# Fitting a nanobody to a DUF493 protein

How can a nanobody grip a surface that mixes oily side chains, charged lysines and polar backbone? Covering nonpolar groups favors binding, but burying a polar group without a partner is costly. The target here is a DUF493 domain-containing protein from Flavobacteriales. All structures and binding effects are computed, not measured, and may be mistaken.

Target sequence: MEEFEGLKVQLEQTDFPQVYFFKFIVPNKNDNVARVSALYSSDTQVQMKPSSSGKFISMSAKQVMLSADEIISIYKKASAIEGIISL

Starting nanobody: QVQLQESGGGLVQPGGSLRLSCAASGFTLGDYYMGWFRQAPGKEREFVAASNWRIGITNYADSVKGRFTISTDNAKNTVYLQMNSLNSGDTAVYYCAAADPEEGSVVFEEEADYWGQGTQVTVSS

In silico complex, binder last:
């Protein structure tokens, strides 16, 4: 909650619905790509770029979001993934 | 043309503090991920800190957590690294790095798009 309070304040100053850009970096392990992909609606296209070593995957998506809380919920769910970096 | 220029390095006693600055030109800080790396003699360049301006989250290497603080001043187009409680293990050349959010990051050095020339920090033993 505290971790994202500043972001929430910034988002509440903007209009909704809006297209929001998400970017996460995850360790390249069995279920992490699926776990991040599951954060989005089935219609959302997820772009993936492996790191040069292949140990990590950068995952980007643009999705229509209806509220600041909806965006924050995605970041909170993503934070449960070990080794994830939210950008 | 994009340029990053670090400053603020120097010689400091153990337990001391330094603040590094990284002035950016040729782009607006708010459009890029910004971070710091360091390279000790004979070692690979390692991640130190990153600031994500979009979400207000900072990321730190475990070895510097609680001692170093990254910050930005968008009006001056400058990134800072406040380094406190310095020890000999912090001796290194410190590099500022930037990455376009859609093309890279500043967590893995191979994903950074732009680099400064580095500033030396030496903690006397």
């Amino acid at each position: 909650m505290e971790e994202f309070e500043g972001l929430k304040v910034q988002l509440e100053q903007t209009d909704f619905p809006q297209v929001y850009f998400f970017k996460f970096i995850v360790p390249n392990k069995n279920d992490n790509v699926a776990r991040v992909s599951a954060l989005y609606s089935s219609d959302t296209q997820v772009q993936m770029k492996p790191s040069s070593s292949g140990k990590f995957i950068s995952m980007s998506a643009k999705q229509v979001m209806l509220s600041a809380d909806e965006i924050i919920s995605i970041y909170k769910k993503a934070s449960a993934i070990e080794g994830i970096i939210s950008l | 043309q994009v340029q990053l220029q670090e400053s603020g390095g120097g010689l400091v006693q153990p337990g001391g503090s330094l603040r590094l600055s990284c002035a950016a030109s040729g782009f607006t800080l708010g459009d890029y991920y910004m971070g710091w790396f360091r390279q000790a003699p004979g070692k690979e360049r390692e991640f130190v800190a990153a600031s994500n301006w979009r979400i207000g989250i900072t990321n730190y290497a475990d070895s510097v957590k609680g001692r170093f603080t990254i910050s930005t001043d968008n009006a001056k187009n400058t990134v800072y690294l406040q380094m406190n409680s310095l020890n000999s293990g912090d001796t290194a050349v410190y590099y500022c790095a930037a990455a376009d959010p859609e093309e890279g990051s500043v967590v893995f050095e191979e994903e950074a798009d732009y680099w400064g020339q580095g500033t030396q920090v030496t903690v006397s033993s």

Numbering is sequential along each chain, not by an antibody scheme. Substitutions are always in the binder, and the residues it contacts are the target's. Each round builds on, and is compared with, the best design so far.

## Round 1: Tyr33→Phe/Asn52→Arg/Ser105→Tyr

Problem: The starting nanobody has no reliable placement on the target. What does one substitution in each binding loop (CDR1, CDR2, CDR3) do?

Solution: The modelled interaction gets much stronger, and all three are kept. Phe33 rests against Lys23 and Leu87, and Tyr105 against Ile25, Ser58 and Leu87. Arg52 lies on Tyr20 and Phe21, hydrogen-bonding to Tyr75 and the backbones of Phe21 and Leu87. Aromatic packing beside a versatile hydrogen-bond donor probably anchors the binder, though individual shares are unknown.

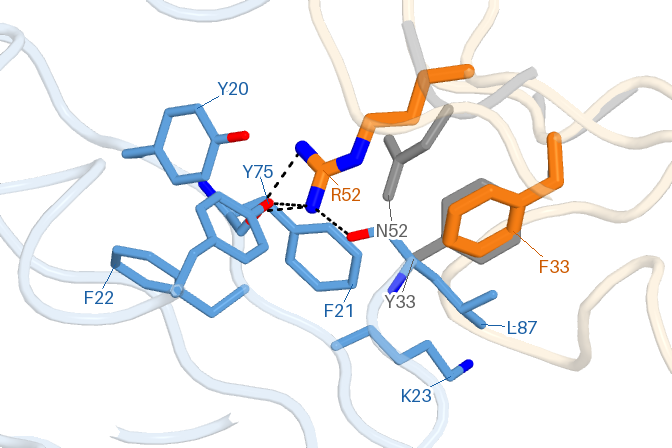
Asn52→Arg and Tyr33→Phe near target Tyr20, Phe21, Lys23 and Leu87, with old side chains gray, new ones orange and target residues blue. Here and below, any dashes link polar atoms that lie close in one sampled model; the text goes by what most predictions agree on, which may be fewer bonds.

## Round 2: Gly56→Ala/Ile57→Thr/Tyr105→Gly/Glu111→Lys

Problem: In CDR2, Gly56 grazes the target and Ile57 contacts Phe4, Leu7 and Tyr75. In CDR3, Tyr105 covers Ile25 and Glu111 hydrogen-bonds to Ser52. What follows from replacing them?

Solution: Predicted binding is badly impaired, with no dependable placement. Losing nonpolar bulk at 57 and 105 may contribute.

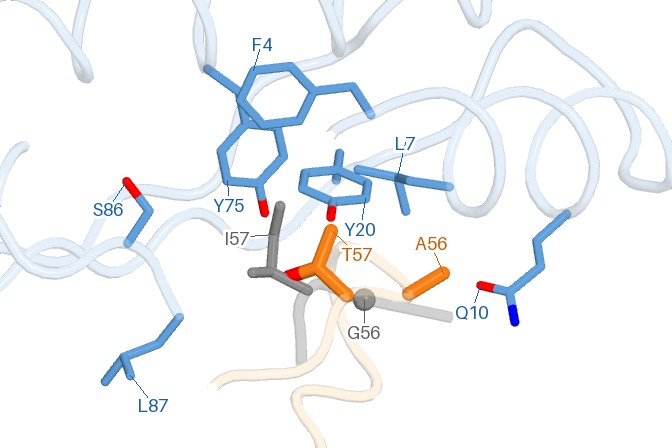
Ile57→Thr and Gly56→Ala near target Phe4, Leu7 and Tyr75.

## Round 3: Phe33→Met/Gly56→His/Phe108→Tyr

Problem: Phe33 meets Lys23 and Leu87, Gly56 skims Leu7, and CDR3's Phe108 sits against Ile25, Phe56 and Ile85. How do these changes fare?

Solution: The modelled interaction weakens sharply, leaving the binding position uncertain. Histidine may crowd position 56, or the new hydroxyl may suit 108's oily surroundings poorly.

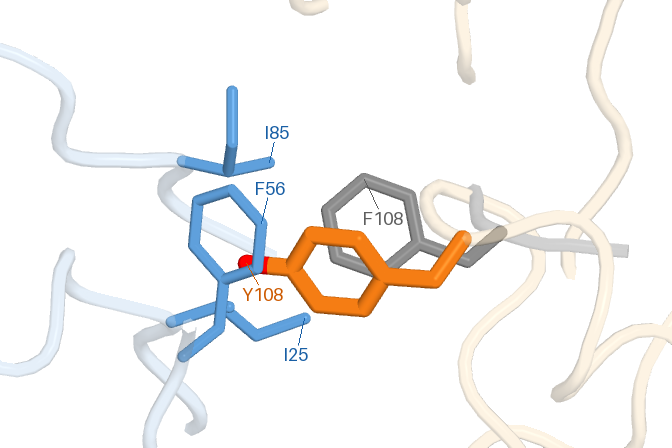
Phe108→Tyr near target Ile25, Phe56 and Ile85.

## Round 4: Trp53→Val/Pro101→Leu

Problem: Trp53 in CDR2 makes no lasting contact. Pro101 in CDR3 touches Phe21 and forms a backbone hydrogen bond to Lys23. What do aliphatic replacements do?

Solution: The pair is predicted to improve binding and is carried forward. Leu101 retains proline's contacts, and Val53 stays clear. Glu102 gains packing with Phe21, Tyr105 with Lys23 and Phe108 with Ser51, while Arg52 loses its Phe21 packing and Tyr75 bond. Removing proline's constraint may let CDR3 settle better.

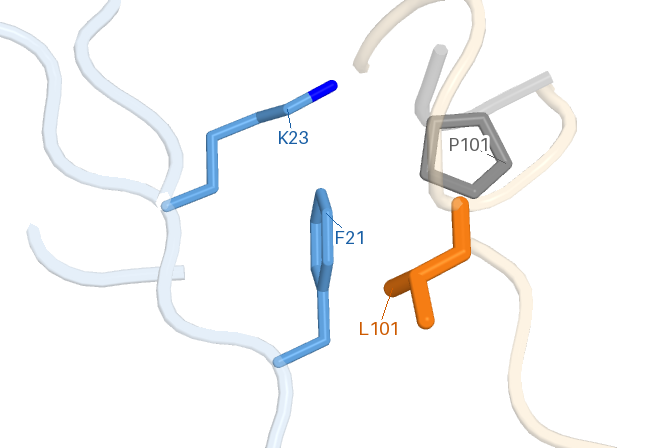
Pro101→Leu near target Phe21 and Lys23.

## Round 5: Phe33→Asn/Arg52→Glu/Leu101→Phe/Glu111→Met

Problem: Phe33 and Leu101 both meet Lys23, Arg52 bonds to Tyr20 and the target backbone, and Glu111 bonds to Ser52. What if their chemistry changes?

Solution: The modelled interaction becomes far weaker, and no clear arrangement emerges. Glutamate cannot donate arginine's hydrogen bonds, one plausible cause among several.

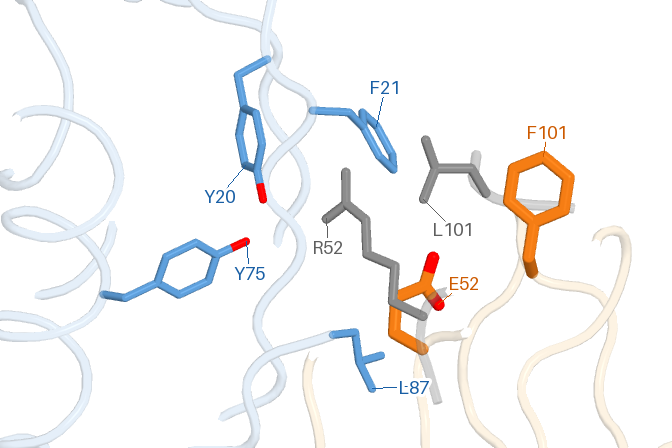
Arg52→Glu and Leu101→Phe near target Tyr20, Phe21 and Leu87.

## Round 6: Ile55→Trp/Val107→Trp

Problem: Ile55 in CDR2 brushes Leu7, Gln10, Leu11 and Tyr20, while Val107 in CDR3 rests on Ile85. How do large rings compare?

Solution: They are predicted to impair binding. Trp55 packs against all four residues plus Thr14, but Trp107 merely grazes Ile25 and Leu87. Leu101 and Gly104 lose their backbone bonds to Lys23, suggesting that the added bulk displaces CDR3.

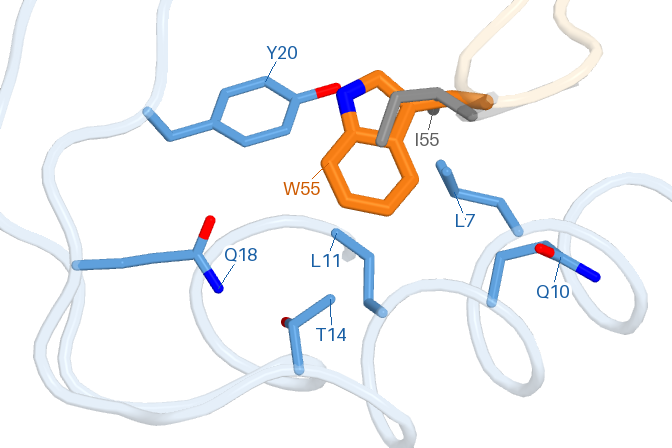
Ile55→Trp near target Leu7, Gln10, Leu11, Thr14 and Tyr20.

## Round 7: Arg52→Ser/Gly104→Leu

Problem: Arg52 bonds to Tyr20, Phe21 and Leu87, and the backbone of CDR3's Gly104 bonds to Lys23. What happens when one shrinks and the other grows?

Solution: Predicted binding suffers greatly, and the binder cannot be placed reliably. Serine probably lacks arginine's reach, and leucine may distort the loop.

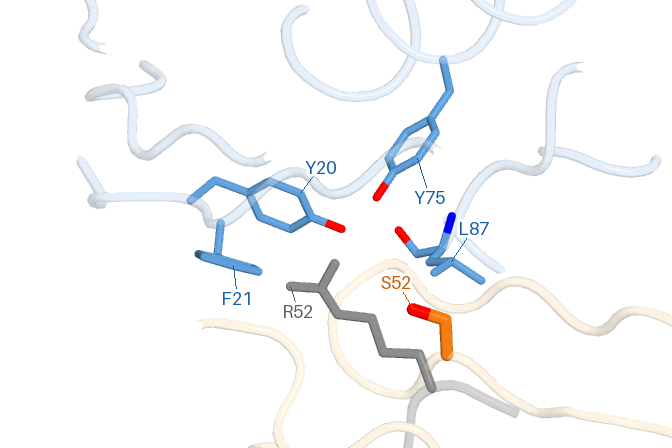
Arg52→Ser near target Tyr20, Phe21, Tyr75 and Leu87.

## Round 8: Asn59→Gly/Leu101→Thr/Tyr105→Met

Problem: Asn59 in CDR2 hydrogen-bonds to Ser86's backbone, Leu101 contacts Phe21 and Lys23, and Tyr105 spans Lys23, Ile25, Ser58 and Leu87. How do smaller residues perform?

Solution: The modelled interaction gets much weaker. The hydrogen bonds at 59 and 101 disappear, Thr101 hardly reaches Phe21, and Met105 misses Leu87. These losses apparently outweigh new packing elsewhere.

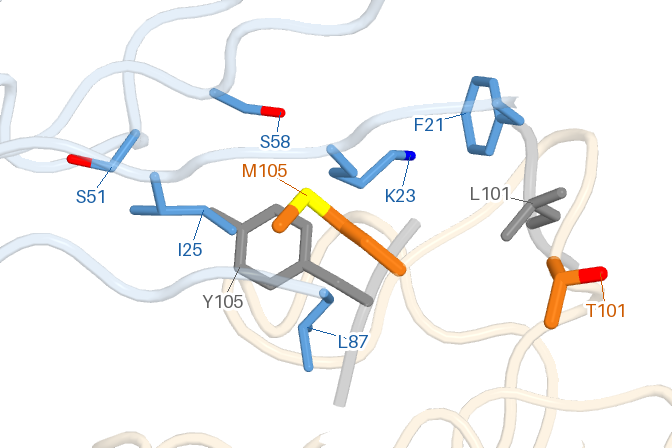
Tyr105→Met and Leu101→Thr near target Phe21, Lys23, Ile25 and Leu87.

## Round 9: Arg54→Ile/Leu101→Val/Glu111→Pro

Problem: Arg54 in CDR2 skims Gln10, Leu101 lies on Phe21, and Glu111 bonds to Ser52's backbone. What does this nonpolar trio do?

Solution: It is predicted to impair binding severely, and no trustworthy complex results. Proline cannot replace glutamate's hydrogen bond, but the contacts do not identify the cause.

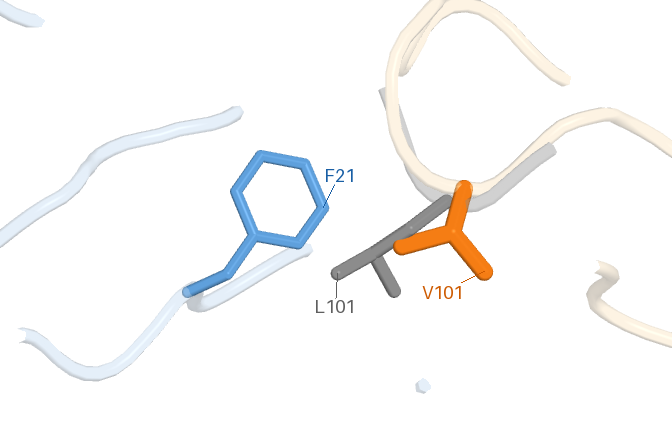
Leu101→Val near target Phe21.

## Round 10: Phe33→Leu/Ile57→Ser/Phe108→Leu

Problem: Phe33 and Ile57 both contact Leu87, while Phe108 meets Ile25, Ser51 and Phe56. What is the effect of trimming them?

Solution: A far weaker modelled interaction results, without a settled orientation. Each substitution reduces nonpolar surface, probably loosening the fit.

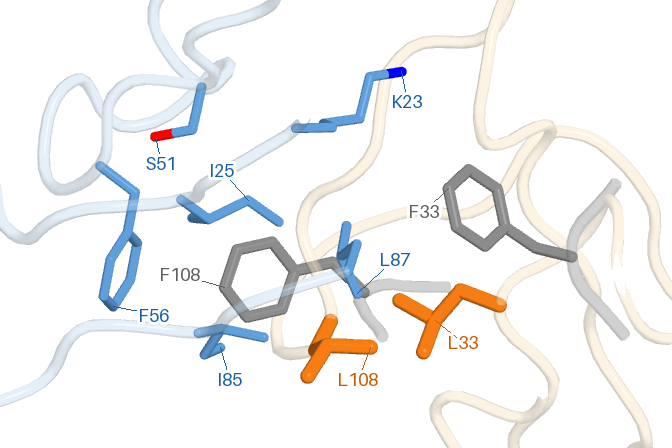
Phe108→Leu and Phe33→Leu near target Lys23, Ile25, Phe56 and Leu87.

## Round 11: Phe33→Ala/Glu103→Val/Gly104→Glu

Problem: Phe33 packs against Lys23, CDR3's Glu103 brushes it, and Gly104 hydrogen-bonds to it. How does rearranging this lysine's neighbors play out?

Solution: Predicted binding falls steeply, and the binder shifts. Ala33 only grazes Leu87, Val103 and Glu104 scarcely reach Lys23, and Glu102 loses its salt bridge to Lys62. A nearby negative charge seemingly cannot replace a close fit.

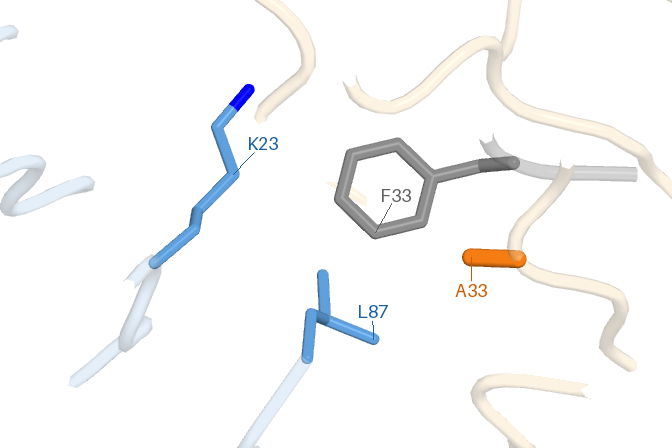
Phe33→Ala near target Lys23 and Leu87.

## Round 12: Leu29→Ser/Arg54→Leu/Glu109→Pro/Asp113→Gln

Problem: Arg54 lightly touches Gln10, while Leu29 (CDR1), Glu109 and Asp113 (CDR3) make no persistent contact. What do these peripheral substitutions do?

Solution: The modelled interaction gets stronger, making this the best design so far. Leu54 skims Gln10 and Thr14, and the other three stay clear. Ile55 now packs against Leu7 and Leu11, and Glu102 against Lys62. The benefit may be indirect, through loop positioning.

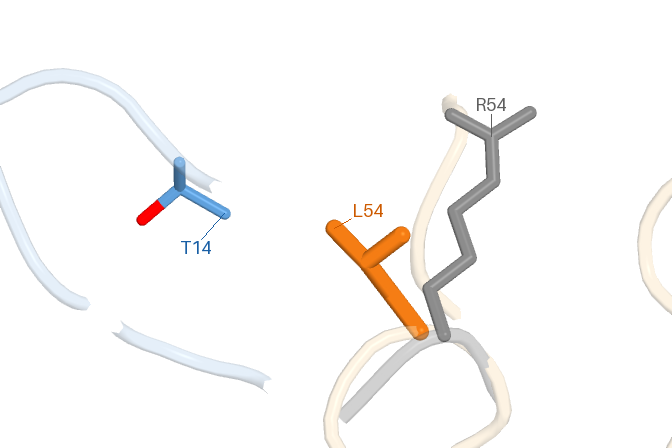
Arg54→Leu near target Thr14.

## Round 13: Ile57→Asn/Gly104→Leu/Phe108→Ile/Glu111→Gln

Problem: Ile57 contacts Leu7, Tyr75 and Leu87, Gly104 bonds to Lys23, Phe108 meets Ser51 and Phe56, and Glu111 grazes Ser52. How does this set compare?

Solution: It is predicted to impair binding heavily, leaving placement unresolved. Asparagine, like threonine and serine earlier, may be too polar for position 57.

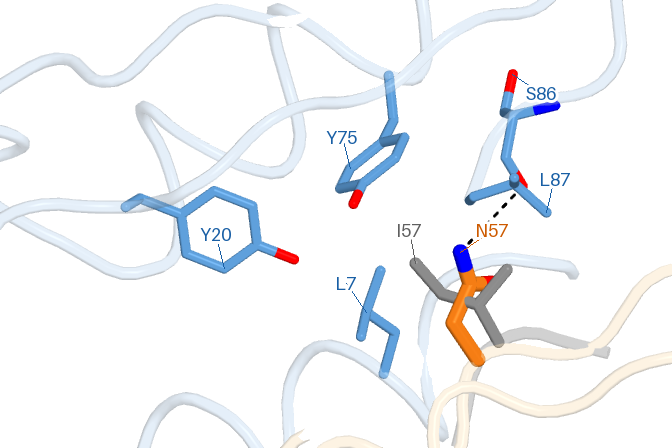
Ile57→Asn near target Leu7, Tyr75 and Leu87.

## Round 14: Ile55→Met/Asn59→Thr/Leu101→Asp/Glu102→Phe

Problem: Ile55 touches Leu7, Leu11 and Tyr20, and Asn59 bonds to Ser86. Leu101 and Glu102 flank Phe21, with Glu102 salt-bridging Lys62. What if the charge moves?

Solution: The modelled interaction weakens greatly. Asp101 loses steady contact, and Phe102 packs but cannot form the salt bridge. Met55 misses Tyr20, and Thr59 trades the hydrogen bond for packing on Ile85. The charge's position probably matters.

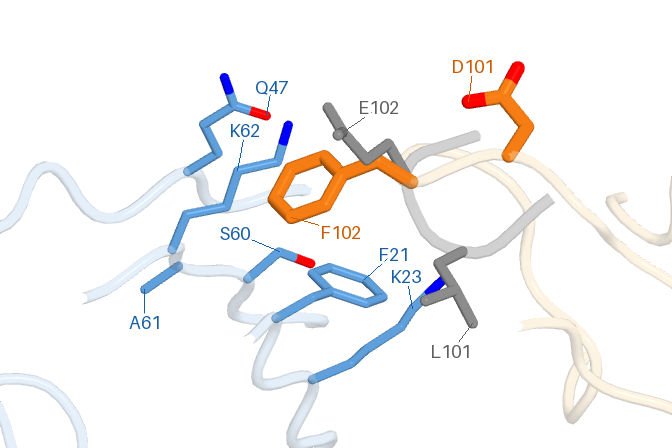
Glu102→Phe and Leu101→Asp near target Phe21, Lys23 and Lys62.

## Round 15: Phe33→Tyr/Leu54→Phe/Asn59→Gly/Leu101→Phe

Problem: Phe33 meets Lys23 and Leu87, Leu54 skims Thr14, and Asn59 and Leu101 bond to Ser86 and Lys23, respectively. What do three aromatics and a glycine bring?

Solution: Predicted binding is much poorer. Tyr33 keeps its contacts, Phe54 packs on Thr14 and Phe101 on Phe21. However, the hydrogen bonds at 59 and 101 vanish, as does Arg52's to Leu87, which may explain the decline.

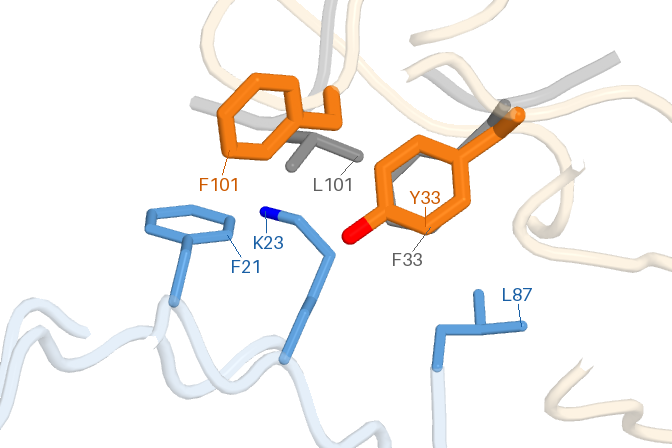
Phe33→Tyr and Leu101→Phe near target Phe21, Lys23 and Leu87.

## Round 16: Ile57→His/Leu101→Trp/Val107→Glu

Problem: Ile57 rests on Leu7, Tyr75 and Leu87, Leu101 on Phe21, and Val107 on Ile85. How do larger, more polar residues fare?

Solution: The modelled interaction is far weaker, and the binder moves. His57 meets Phe4, Tyr75 and Ser86, Trp101 adds packing on Lys23, and Glu107 bonds to Ser52. The likely price is that Arg52 loses its Tyr20 packing and Phe21 bond, while binder Asp62 approaches like-charged target Glu82.

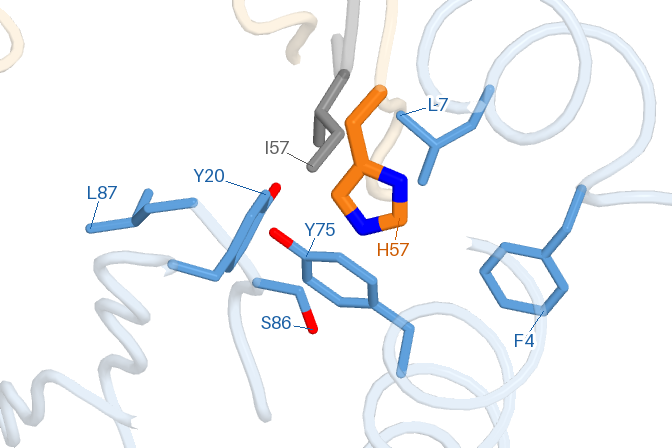
Ile57→His near target Phe4, Leu7, Tyr75 and Ser86.

## Round 17: Asn59→Tyr/Gly104→Trp/Val107→Phe/Phe108→Leu

Problem: Asn59 and Gly104 bond to Ser86 and Lys23, respectively, while Val107 touches Ile85 and Phe108 touches Ser51 and Phe56. What does redistributing aromatic rings do?

Solution: It is predicted to impair binding greatly. All three new rings find packing partners, with Trp104 reaching Lys49 and Ser58. Yet both hydrogen bonds go, and Leu108 misses Phe56. Extra contact apparently does not compensate.

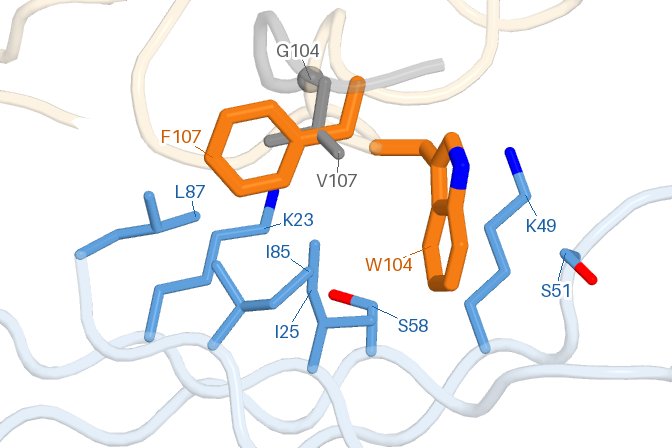
Gly104→Trp and Val107→Phe near target Lys23, Ile25, Lys49 and Ile85.

## Round 18: Phe33→Val/Gly104→Leu/Phe108→Ile

Problem: Phe33 and Gly104 both engage Lys23, and Phe108 lies against Ser51 and Phe56. How do branched side chains compare?

Solution: Modelled binding becomes much weaker. Val33 retains only Leu87, and Ile108 only Phe56. Leu104 meets Lys49 and Ser58, and Glu103 takes over the backbone bond to Lys23, suggesting that the loop rearranges to accommodate leucine.

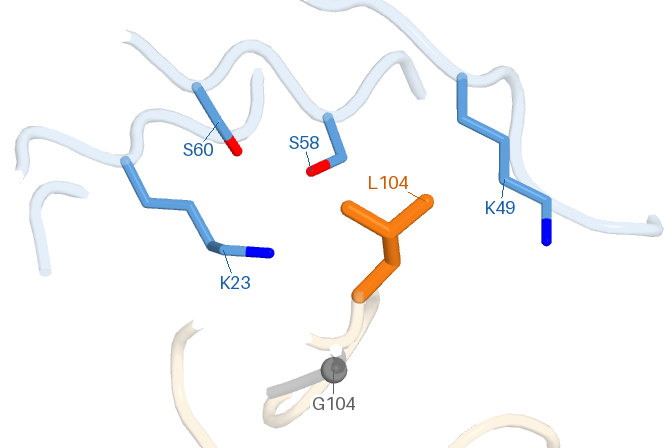
Gly104→Leu near target Lys23, Lys49 and Ser58.

## Round 19: Arg52→Phe/Ile55→Thr/Phe108→Tyr

Problem: Arg52 bonds to Tyr20, Phe21, Tyr75 and Leu87, Ile55 contacts Leu7, Leu11 and Tyr20, and Phe108 meets Phe56. What does exchanging polar and nonpolar character do?

Solution: Predicted binding is severely impaired, with no credible placement. Phenylalanine offers none of arginine's side-chain hydrogen bonds, though the other substitutions may contribute.

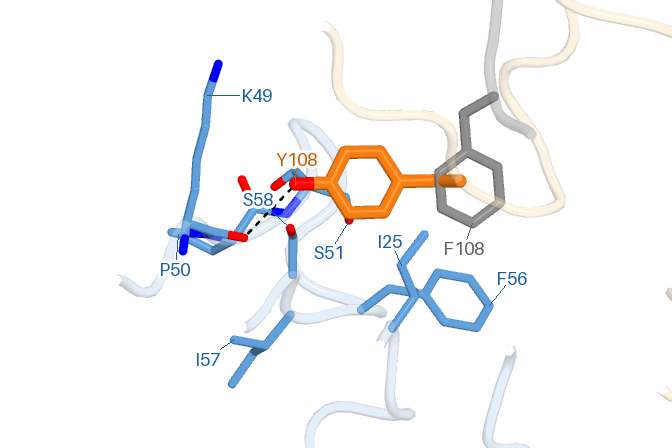
Phe108→Tyr near target Ile25, Ser51 and Phe56.

## What this target wants

The best design overall comes from round 12 and combines the substitutions of rounds 1, 4 and 12. It has a confidently modelled interface and far stronger predicted binding than the start.

Final nanobody: QVQLQESGGGLVQPGGSLRLSCAASGFTSGDYFMGWFRQAPGKEREFVAASRVLIGITNYADSVKGRFTISTDNAKNTVYLQMNSLNSGDTAVYYCAAADLEEGYVVFPEEAQYWGQGTQVTVSS

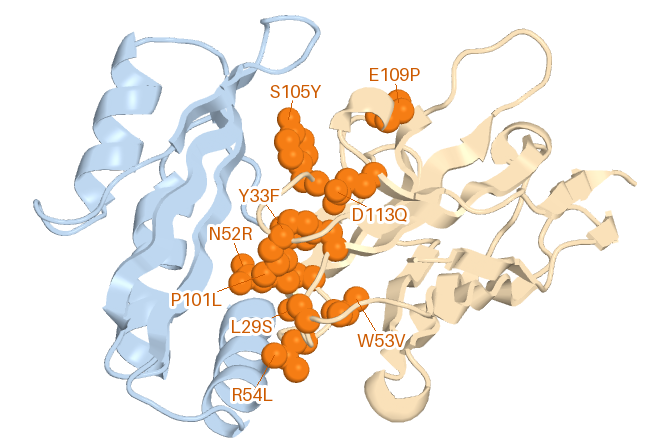
The final complex, with the target pale blue, the binder pale orange and side chains that differ from the start as orange spheres.

Because substitutions always come in groups, preferences at single positions are inferences. The predictions favor a long hydrogen-bond donor, Arg52, reaching target Tyr20, Tyr75 and the backbones of Phe21 and Leu87. Around it they favor aliphatic Ile55 and Ile57 against the target's helices, aromatic Phe33 and Tyr105 over Lys23 and Leu87, Phe108 against Phe56, and compact Val107 on Ile85.

Precisely placed polar contacts complete the interface: Asn59 to Ser86's backbone, acidic Glu102 to Lys62, and the backbones of Leu101 and Gly104 to Lys23. The predictions argue against shrinking the aromatic anchors, making 57 polar, giving 104 a side chain, or adding bulk at the expense of these hydrogen bonds.